Mutating a minibinder against excinuclease ABC subunit A

The target was excinuclease ABC subunit A from Neisseria: MGEGRKINNKGKNEAYMCSASAALNSKEAHEVLNPAIKVSYGSTGNQTLVSRQVANAVRKTPDETCQRAFLSAVKRFQSSAVKQNAKSVRLVSYFDKQTKGGSEYECHIGTWNSRVVLKGSLH

The starting minibinder was: DKMREKAEELLKKRNITYTFDDEEGSFSFKTKKGGNFKVKFFTNEDGDPIINFYFTSPTELTTLSISLSASKEQWEEVEEEMDELLKQ

Predicted starting complex, target first:
């Protein structure tokens, strides 16, 4: 799918900006996400939740582990939407409490894990 | 099995009161300030036994995912994060 682009960061972990649309259209997304809950990426509503995901990175490429963490976060929002009888979620990147617009999400990769942070609202 | 035993060990060590749902195969418990934890188990596509700790609060949806065979350092990191969430 899409390849993340490496960015400068202040920490020791590698950081990437990755395509949200590539992840959402991936084979993995079709296998794990709930098609009944629409996912929109790039903006949120007023009342929001924050999802922080730590995924296992052992034996995974940067693309694989970042996509796994991202889709895990999306799935958490979809599950919350089901419980609250919502039909869609609107998500943005929120790493370090920074909303970055557009179609990318931020992923940090350490020795054993990857981390993705999203902010979202249920509709 | 070994994933359930490891998770239960961590919860008992912290004196956490939990329930187990036999149909879902998960532990559930609440934190002192009303957050909710659910602990679930699965085998990933590579055959690794995985434990997922799901934390939910009015403002946060956090997942910590770790392999049963993770290193001591990785387990310490996950446990530190779990302990921070338990304060919520």
């Amino acid at each position: 799918m899409g390849e993340g682009r490496k960015i400068n960061n202040k920490g020791k972990n590698e950081a990437y900006m990755c395509s949200a649309s590539a992840a959402l259209n991936s084979k993995e997304a079709h296998e794990v996400l709930n098609p009944a809950i629409k996912v929109s990426y790039g903006s949120t509503g007023n009342q929001t939740l924050v999802s922080r995901q730590v995924a296992n990175a052992v034996r995974k490429t940067p693309d694989e582990t970042c996509q796994r963490a991202f889709l895990s976060a999306v799935k958490r929002f979809q599950s919350s939407a089901v419980k609250q009888n919502a039909k869609s979620v609107r998500l943005v990147s929120y790493f370090d409490k920074q909303t970055k617009g557009g179609s990318e999400y931020e992923c940090h990769i350490g020795t054993w894990n990857s981390r993705v942070v999203l902010k979202g609202s249920l509709h | 099995d070994k994933m359930r035993e490891k998770a239960e060990e961590l919860l008992k060590k912290r004196n956490i009161t939990y329930t187990f749902d036999d149909e879902e195969g998960s532990f559930s418990f609440k934190t002192k300030k009303g957050g909710n934890f659910k602990v679930k188990f699965f085998t990933n596509e590579d055959g690794d036994p995985i434990i997922n700790f799901y934390f939910t609060s009015p403002t946060e949806l956090t997942t910590l995912s770790i392999s049963l065979s993770a290193s001591k350092e990785q387990w310490e990191e996950v446990e530190e994060e779990m302990d921070e969430l338990l304060k919520q």

All structures and changes in binding described here were computed, and none was measured.

The first candidate put E45R/E60K/L61F into the starting design, the initial template, and ranked far worse. In the template, binder E45 formed salt bridges with target K60 and R68, E60 lay near target R52, and L61 nestled against target L49, S51, R76 and F77. The candidate could not be placed reliably. Reversing charges beside basic target residues was a plausible cause, though the larger ring at 61 may have contributed.

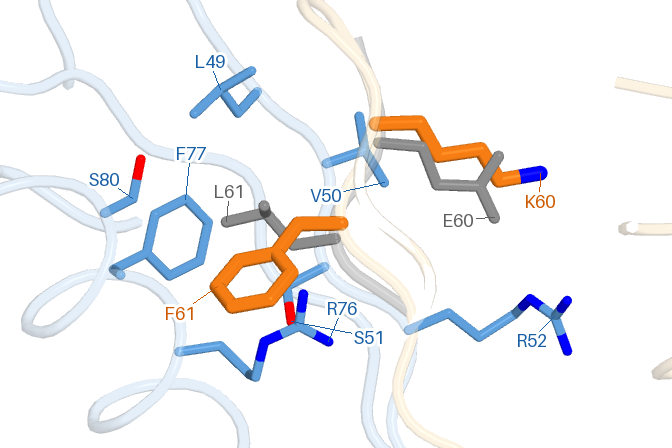
L61F and E60K laid onto the template's pose near target L49, R52, R76 and F77, with old side chains gray, new ones orange and target residues blue. Here and below, any dashes link polar atoms that lie close in one sampled model; the text counts only contacts that most of the models share.

With T63D/E73W, computed binding went down sharply. Binder T63, on strand 5, had paired its backbone with target R52 and V54 and hydrogen-bonded to Q53 and R76. Aspartate gained a salt bridge to target R76 but lost the pairing, while the new tryptophan met target W112. Aspartate is a poor strand former, so the strand pairing may have mattered more than the added charge.

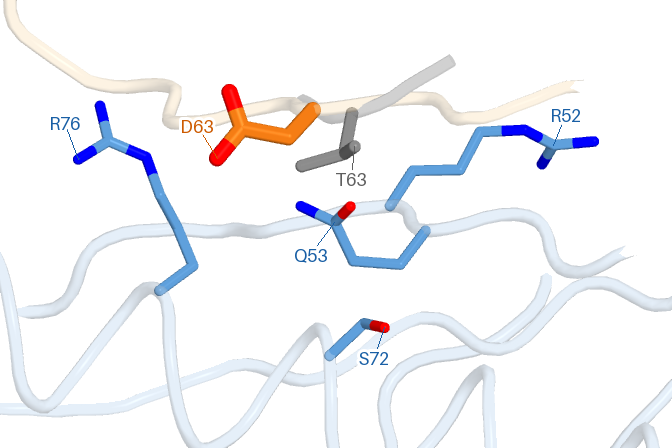
T63D beside target R52, Q53, S72 and R76.

E81H, made alone, was predicted to weaken binding. From the binder's second helix, the glutamate had bridged target R52 and R115, whereas histidine held no lasting contact. Being shorter and mostly neutral, it was presumably a poor partner for arginines.

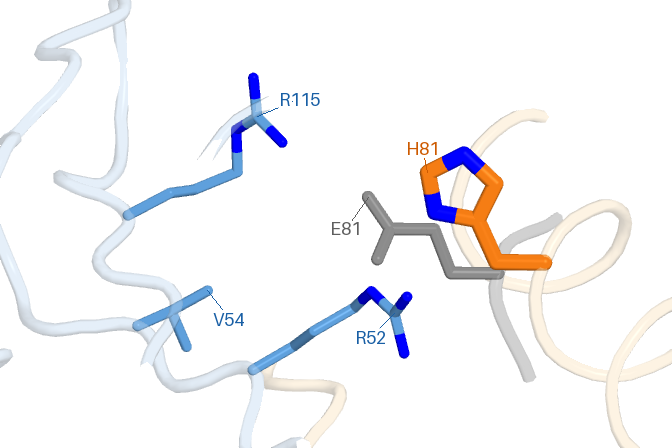
E81H with target R52, V54 and R115.

Predicted affinity fell steeply for D48S/T63S/E73L. The mutations removed the binder carboxylate that paired with target R59, took the strand-favoring branch off residue 63, and put leucine near target W112. No dependable complex emerged, so the damage could not be apportioned.

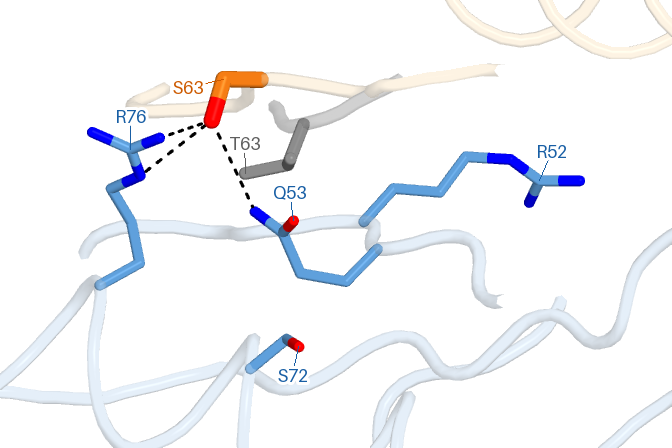
T63S among target R52, Q53, S72 and R76.

D46W/T56W ranked far below the template. Binder D46 had made a salt bridge with target K60, and T56 a hydrogen bond with target R76. Bulky indoles probably suited these polar sites badly, but the candidate's position was too uncertain to show it.

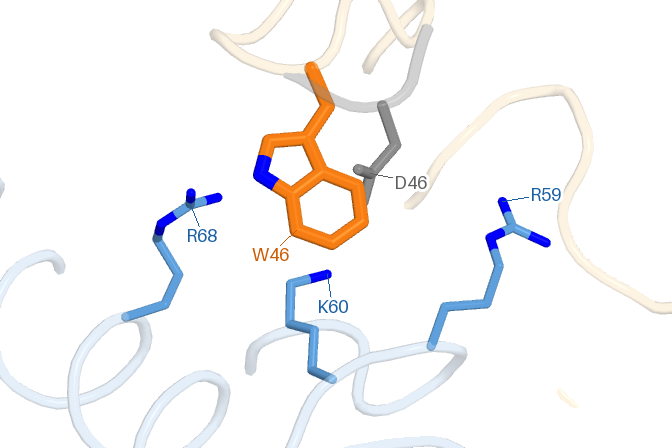
D46W near target R59, K60 and R68.

The modelled interface deteriorated badly with F55R/Q74I/E77D. In the template, the backbone of F55 bonded to target R76, Q74 leaned on target W112, and E77 reached target N113 and R115. An extra positive charge and a shortened acid could both have hurt, although there was no trustworthy pose to inspect.

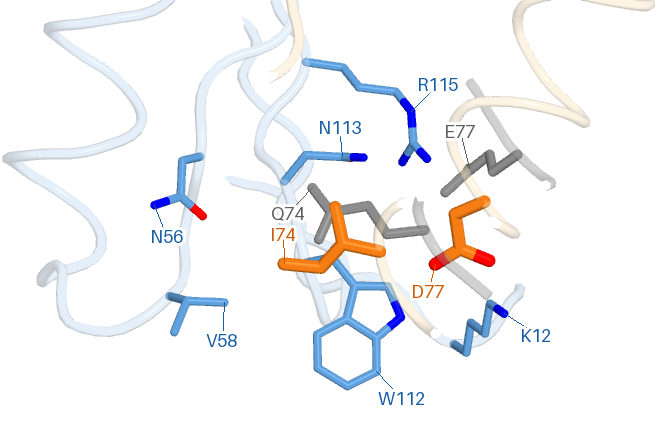
Q74I and E77D with target N56, W112, N113 and R115.

Next came E45D/E73F, for which computed binding dropped a long way. Aspartate kept the charge that binder E45 had offered target K60 and R68, with less reach, and phenylalanine replaced a glutamate that only grazed target W112. The binding mode was unresolved, leaving the size of the loss unexplained.

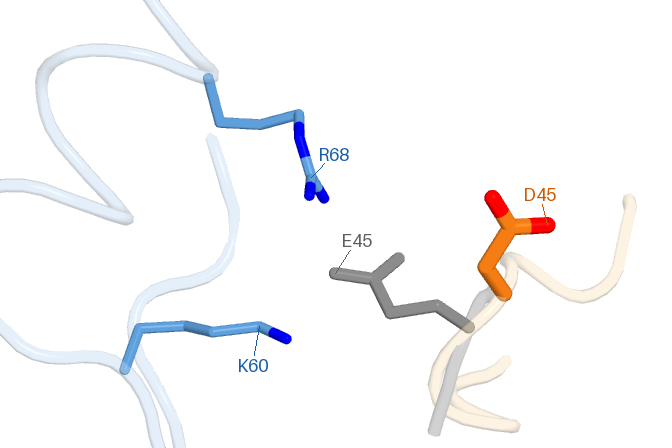
E45D superimposed on the template's pose beside target K60 and R68.

S71R/Q74N was predicted to weaken binding greatly. Both binder positions lay by target W112, S71 marginally and Q74 in close contact. Again no convincing arrangement was found. Arginine may have been unwelcome near so basic a surface, or asparagine too short to keep the packing.

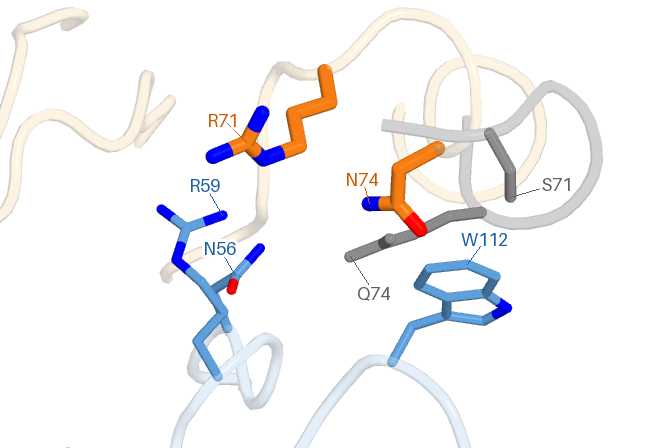
Q74N and S71R overlaid on the template's pose near target N56, R59 and W112.

With N44E, predicted affinity rose. The binder's asparagine had made no persistent contact, but glutamate formed salt bridges with target K60 and R68. Binder E45 and D46 gave up their own bridges to that lysine, which suggests that position 44 was a better place from which to reach the basic patch. This candidate became the template.

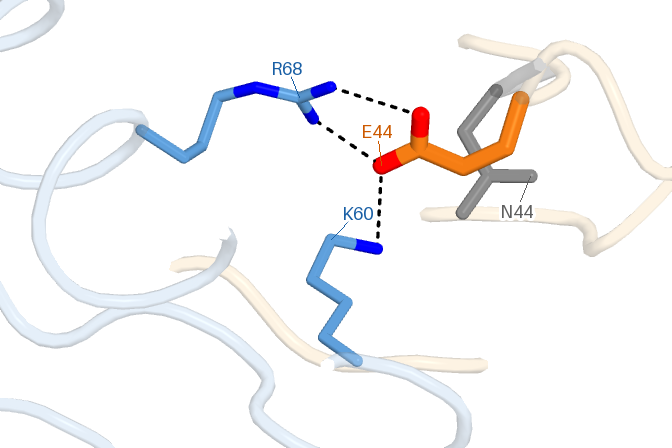
N44E with target K60 and R68.

On that background, T56D/S71P/V78I ranked better. Binder D56 turned a hydrogen bond with target R76 into a salt bridge, P71 settled against target W112, and I78 brushed target V54 and N113. Binder Q74 also gained hydrogen bonds to target N56 and N113, while E44 lost its bridge to target K60. Charge pairing and closer packing could each have helped, and all three mutations were carried forward.

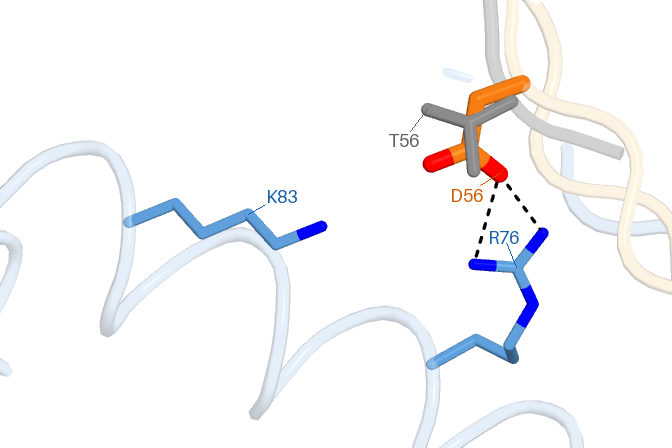
T56D beside target R76 and K83.

E60D/T63Y sent computed binding far down. The shorter acid at binder position 60 lost a salt bridge with target R52. Tyrosine preserved the backbone pairing, but traded threonine's hydrogen bonds to target Q53 and R76 for packing. Either loss of polar contacts could have been responsible.

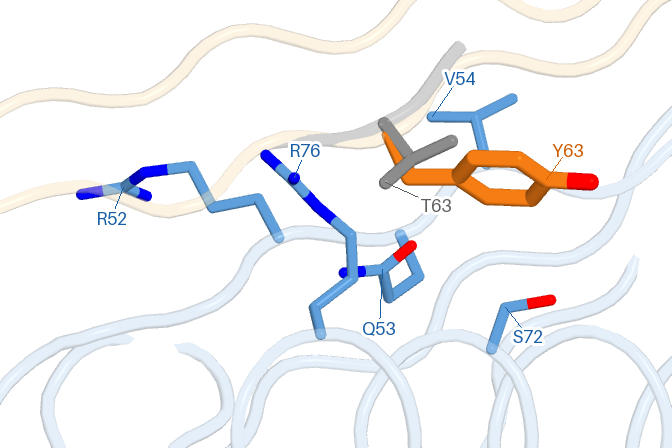
T63Y with target R52, Q53, V54, S72 and R76.

For L61A/P71S/E77Q, the modelled interface deteriorated severely. Binder A61 retained the backbone bonds but no longer packed against target L49, S51 and F77. S71 let go of target W112, and Q77 shifted its hydrogen bond from target N113 to W112. Lost nonpolar contact was a likely cost, though no mutation was tested alone.

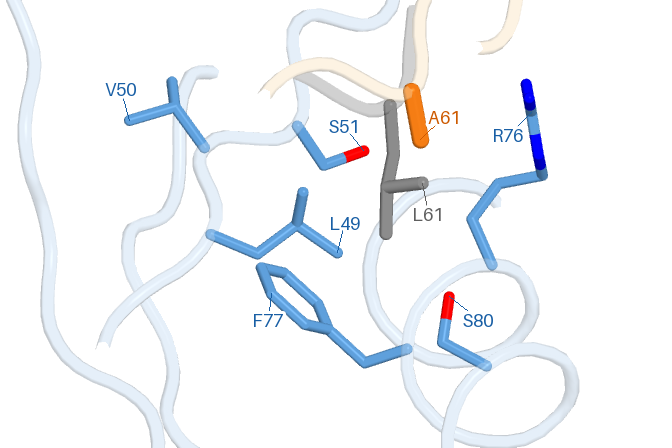
L61A facing target L49, S51, R76 and F77.

L61F/E73R ranked much worse. Phenylalanine kept the binder leucine's contacts and added target S80, while arginine lost the contact that E73 now made with target W112. The ring may have crowded its site, or the charge reversal may have been costly. The contacts alone hardly explained so large a drop.

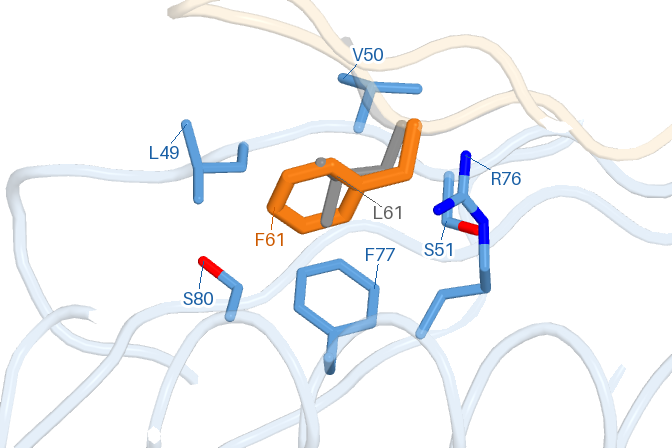
L61F amid target L49, S51, R76, F77 and S80.

Predicted affinity fell with E81Q. Glutamine is about the size of glutamate, yet it lost the salt bridge to target R115 and merely skimmed target V54. Together with E81H, this pointed to the negative charge as what mattered at binder position 81.

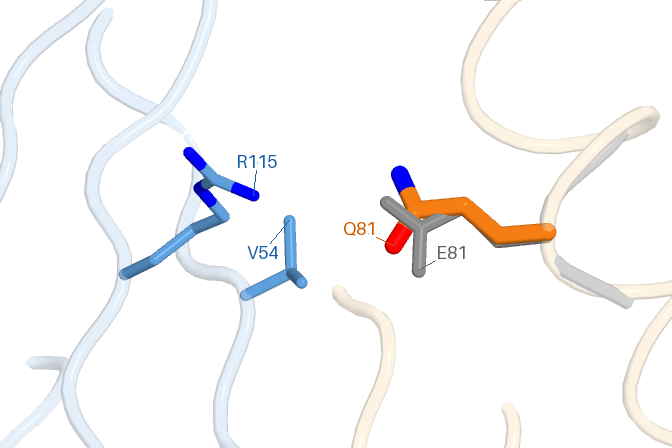
E81Q near target V54 and R115.

D56Q/T62E/E77W was predicted to weaken binding by a wide margin. Binder E62 gained a salt bridge with target R52, but Q56 exchanged the bridge to target R76 for a hydrogen bond to K83, and W77 left target N113 to lie against V54. Binder E60 and E81 also lost their bridges to target R52 and R115, respectively. The new ion pair apparently could not repay those losses.

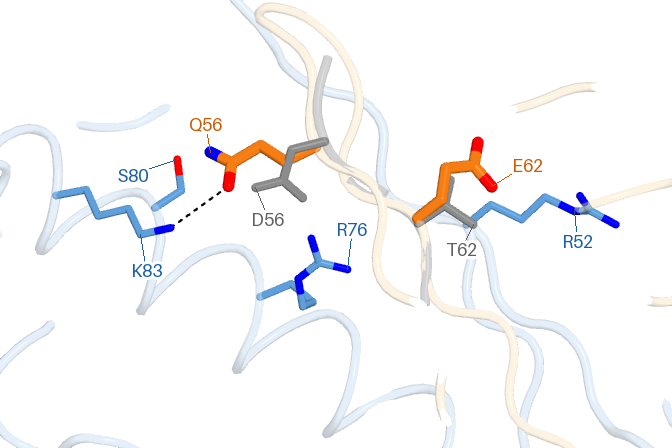
T62E and D56Q with target R52, R76, S80 and K83.

With Q74A/E79L, the modelled interface improved. Alanine surrendered hydrogen bonds to target N56, N113 and the W112 backbone, yet stayed against the tryptophan. Binder residue 79 had no stable target contact before or after. Elsewhere, binder E44 and D46 regained bridges to target K60 and R59, and E45 moved clear of the like-charged target E31. Alanine and leucine both suit a helix, but the local contacts did not explain the gain. This became the template.

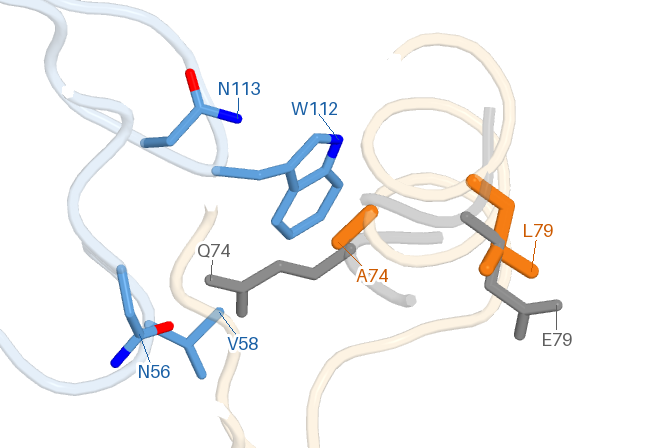
Q74A and E79L, shown with target N56, V58, W112 and N113.

T59Y left computed binding essentially unchanged and was not kept. Either residue in this binder loop made the same main-chain hydrogen bond with target V50, which probably explains why the side chain mattered little.

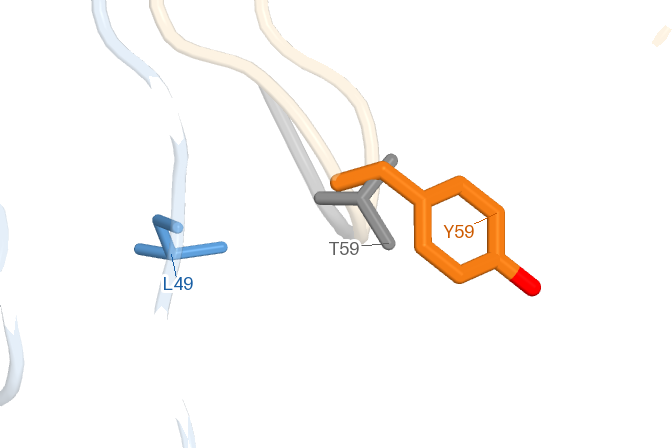
T59Y next to target L49.

G35N/I50S/A74Q ranked about level with the template, which was retained. Binder Q74 recovered its hydrogen bonds to target N56, W112 and N113, residue 50 lost a faint contact with target N56, and residue 35 stayed out of the interface. The restored bonds brought no net benefit, though the accompanying mutations could have masked one.

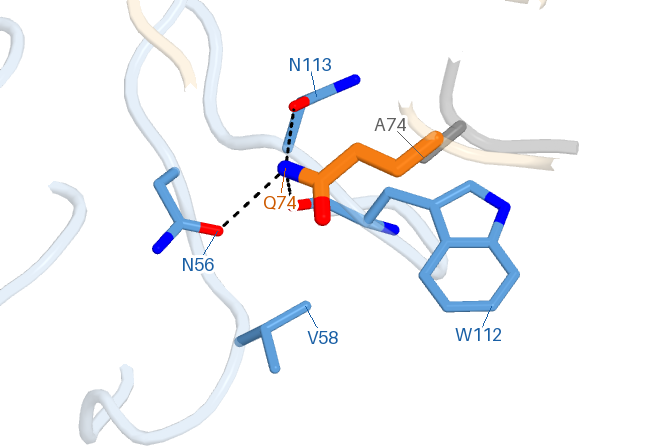
A74Q with target N56, V58, W112 and N113.

The best design carried N44E/T56D/S71P/Q74A/V78I/E79L and ranked far better than the start, with a confidently predicted interface. Its sequence was: DKMREKAEELLKKRNITYTFDDEEGSFSFKTKKGGNFKVKFFTEEDGDPIINFYFDSPTELTTLSISLSAPKEAWEEILEEMDELLKQ

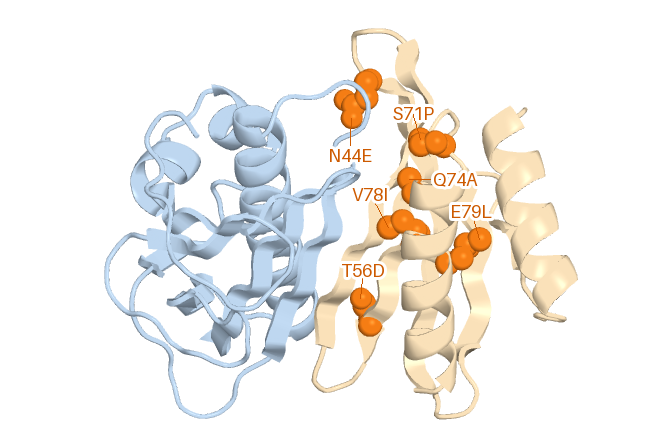
The whole final complex, with the target pale blue, the binder pale orange and side chains that differ from the start as orange spheres.

The predictions favored a binder that paired its backbone, through residues 59 to 65, with the target stretch from V50 to N56. Along this edge they preferred leucine at 61, against target L49 and F77, and threonine at 63, hydrogen-bonded to target Q53 and R76. Every candidate that changed either ranked far worse, though always with other mutations present. Position 59 tolerated tyrosine.

Around that strand, the predictions favored acids facing the target's basic residues: binder E44 for K60 and R68, D46 and D48 for R59, D56 for R76 and K83, E77 for R115, and E81 for R52 and R115. Single mutations supported the acids at 44 and 81 most directly. Target W112 was covered by binder P71, E73 and A74, and hydrogen bonds from position 74 appeared dispensable. The changes to avoid were neutralizing binder E81 and, judging from combined mutations, adding positive charge, putting bulky aromatics in place of polar contacts, or gaining a salt bridge at the expense of the strand pairing.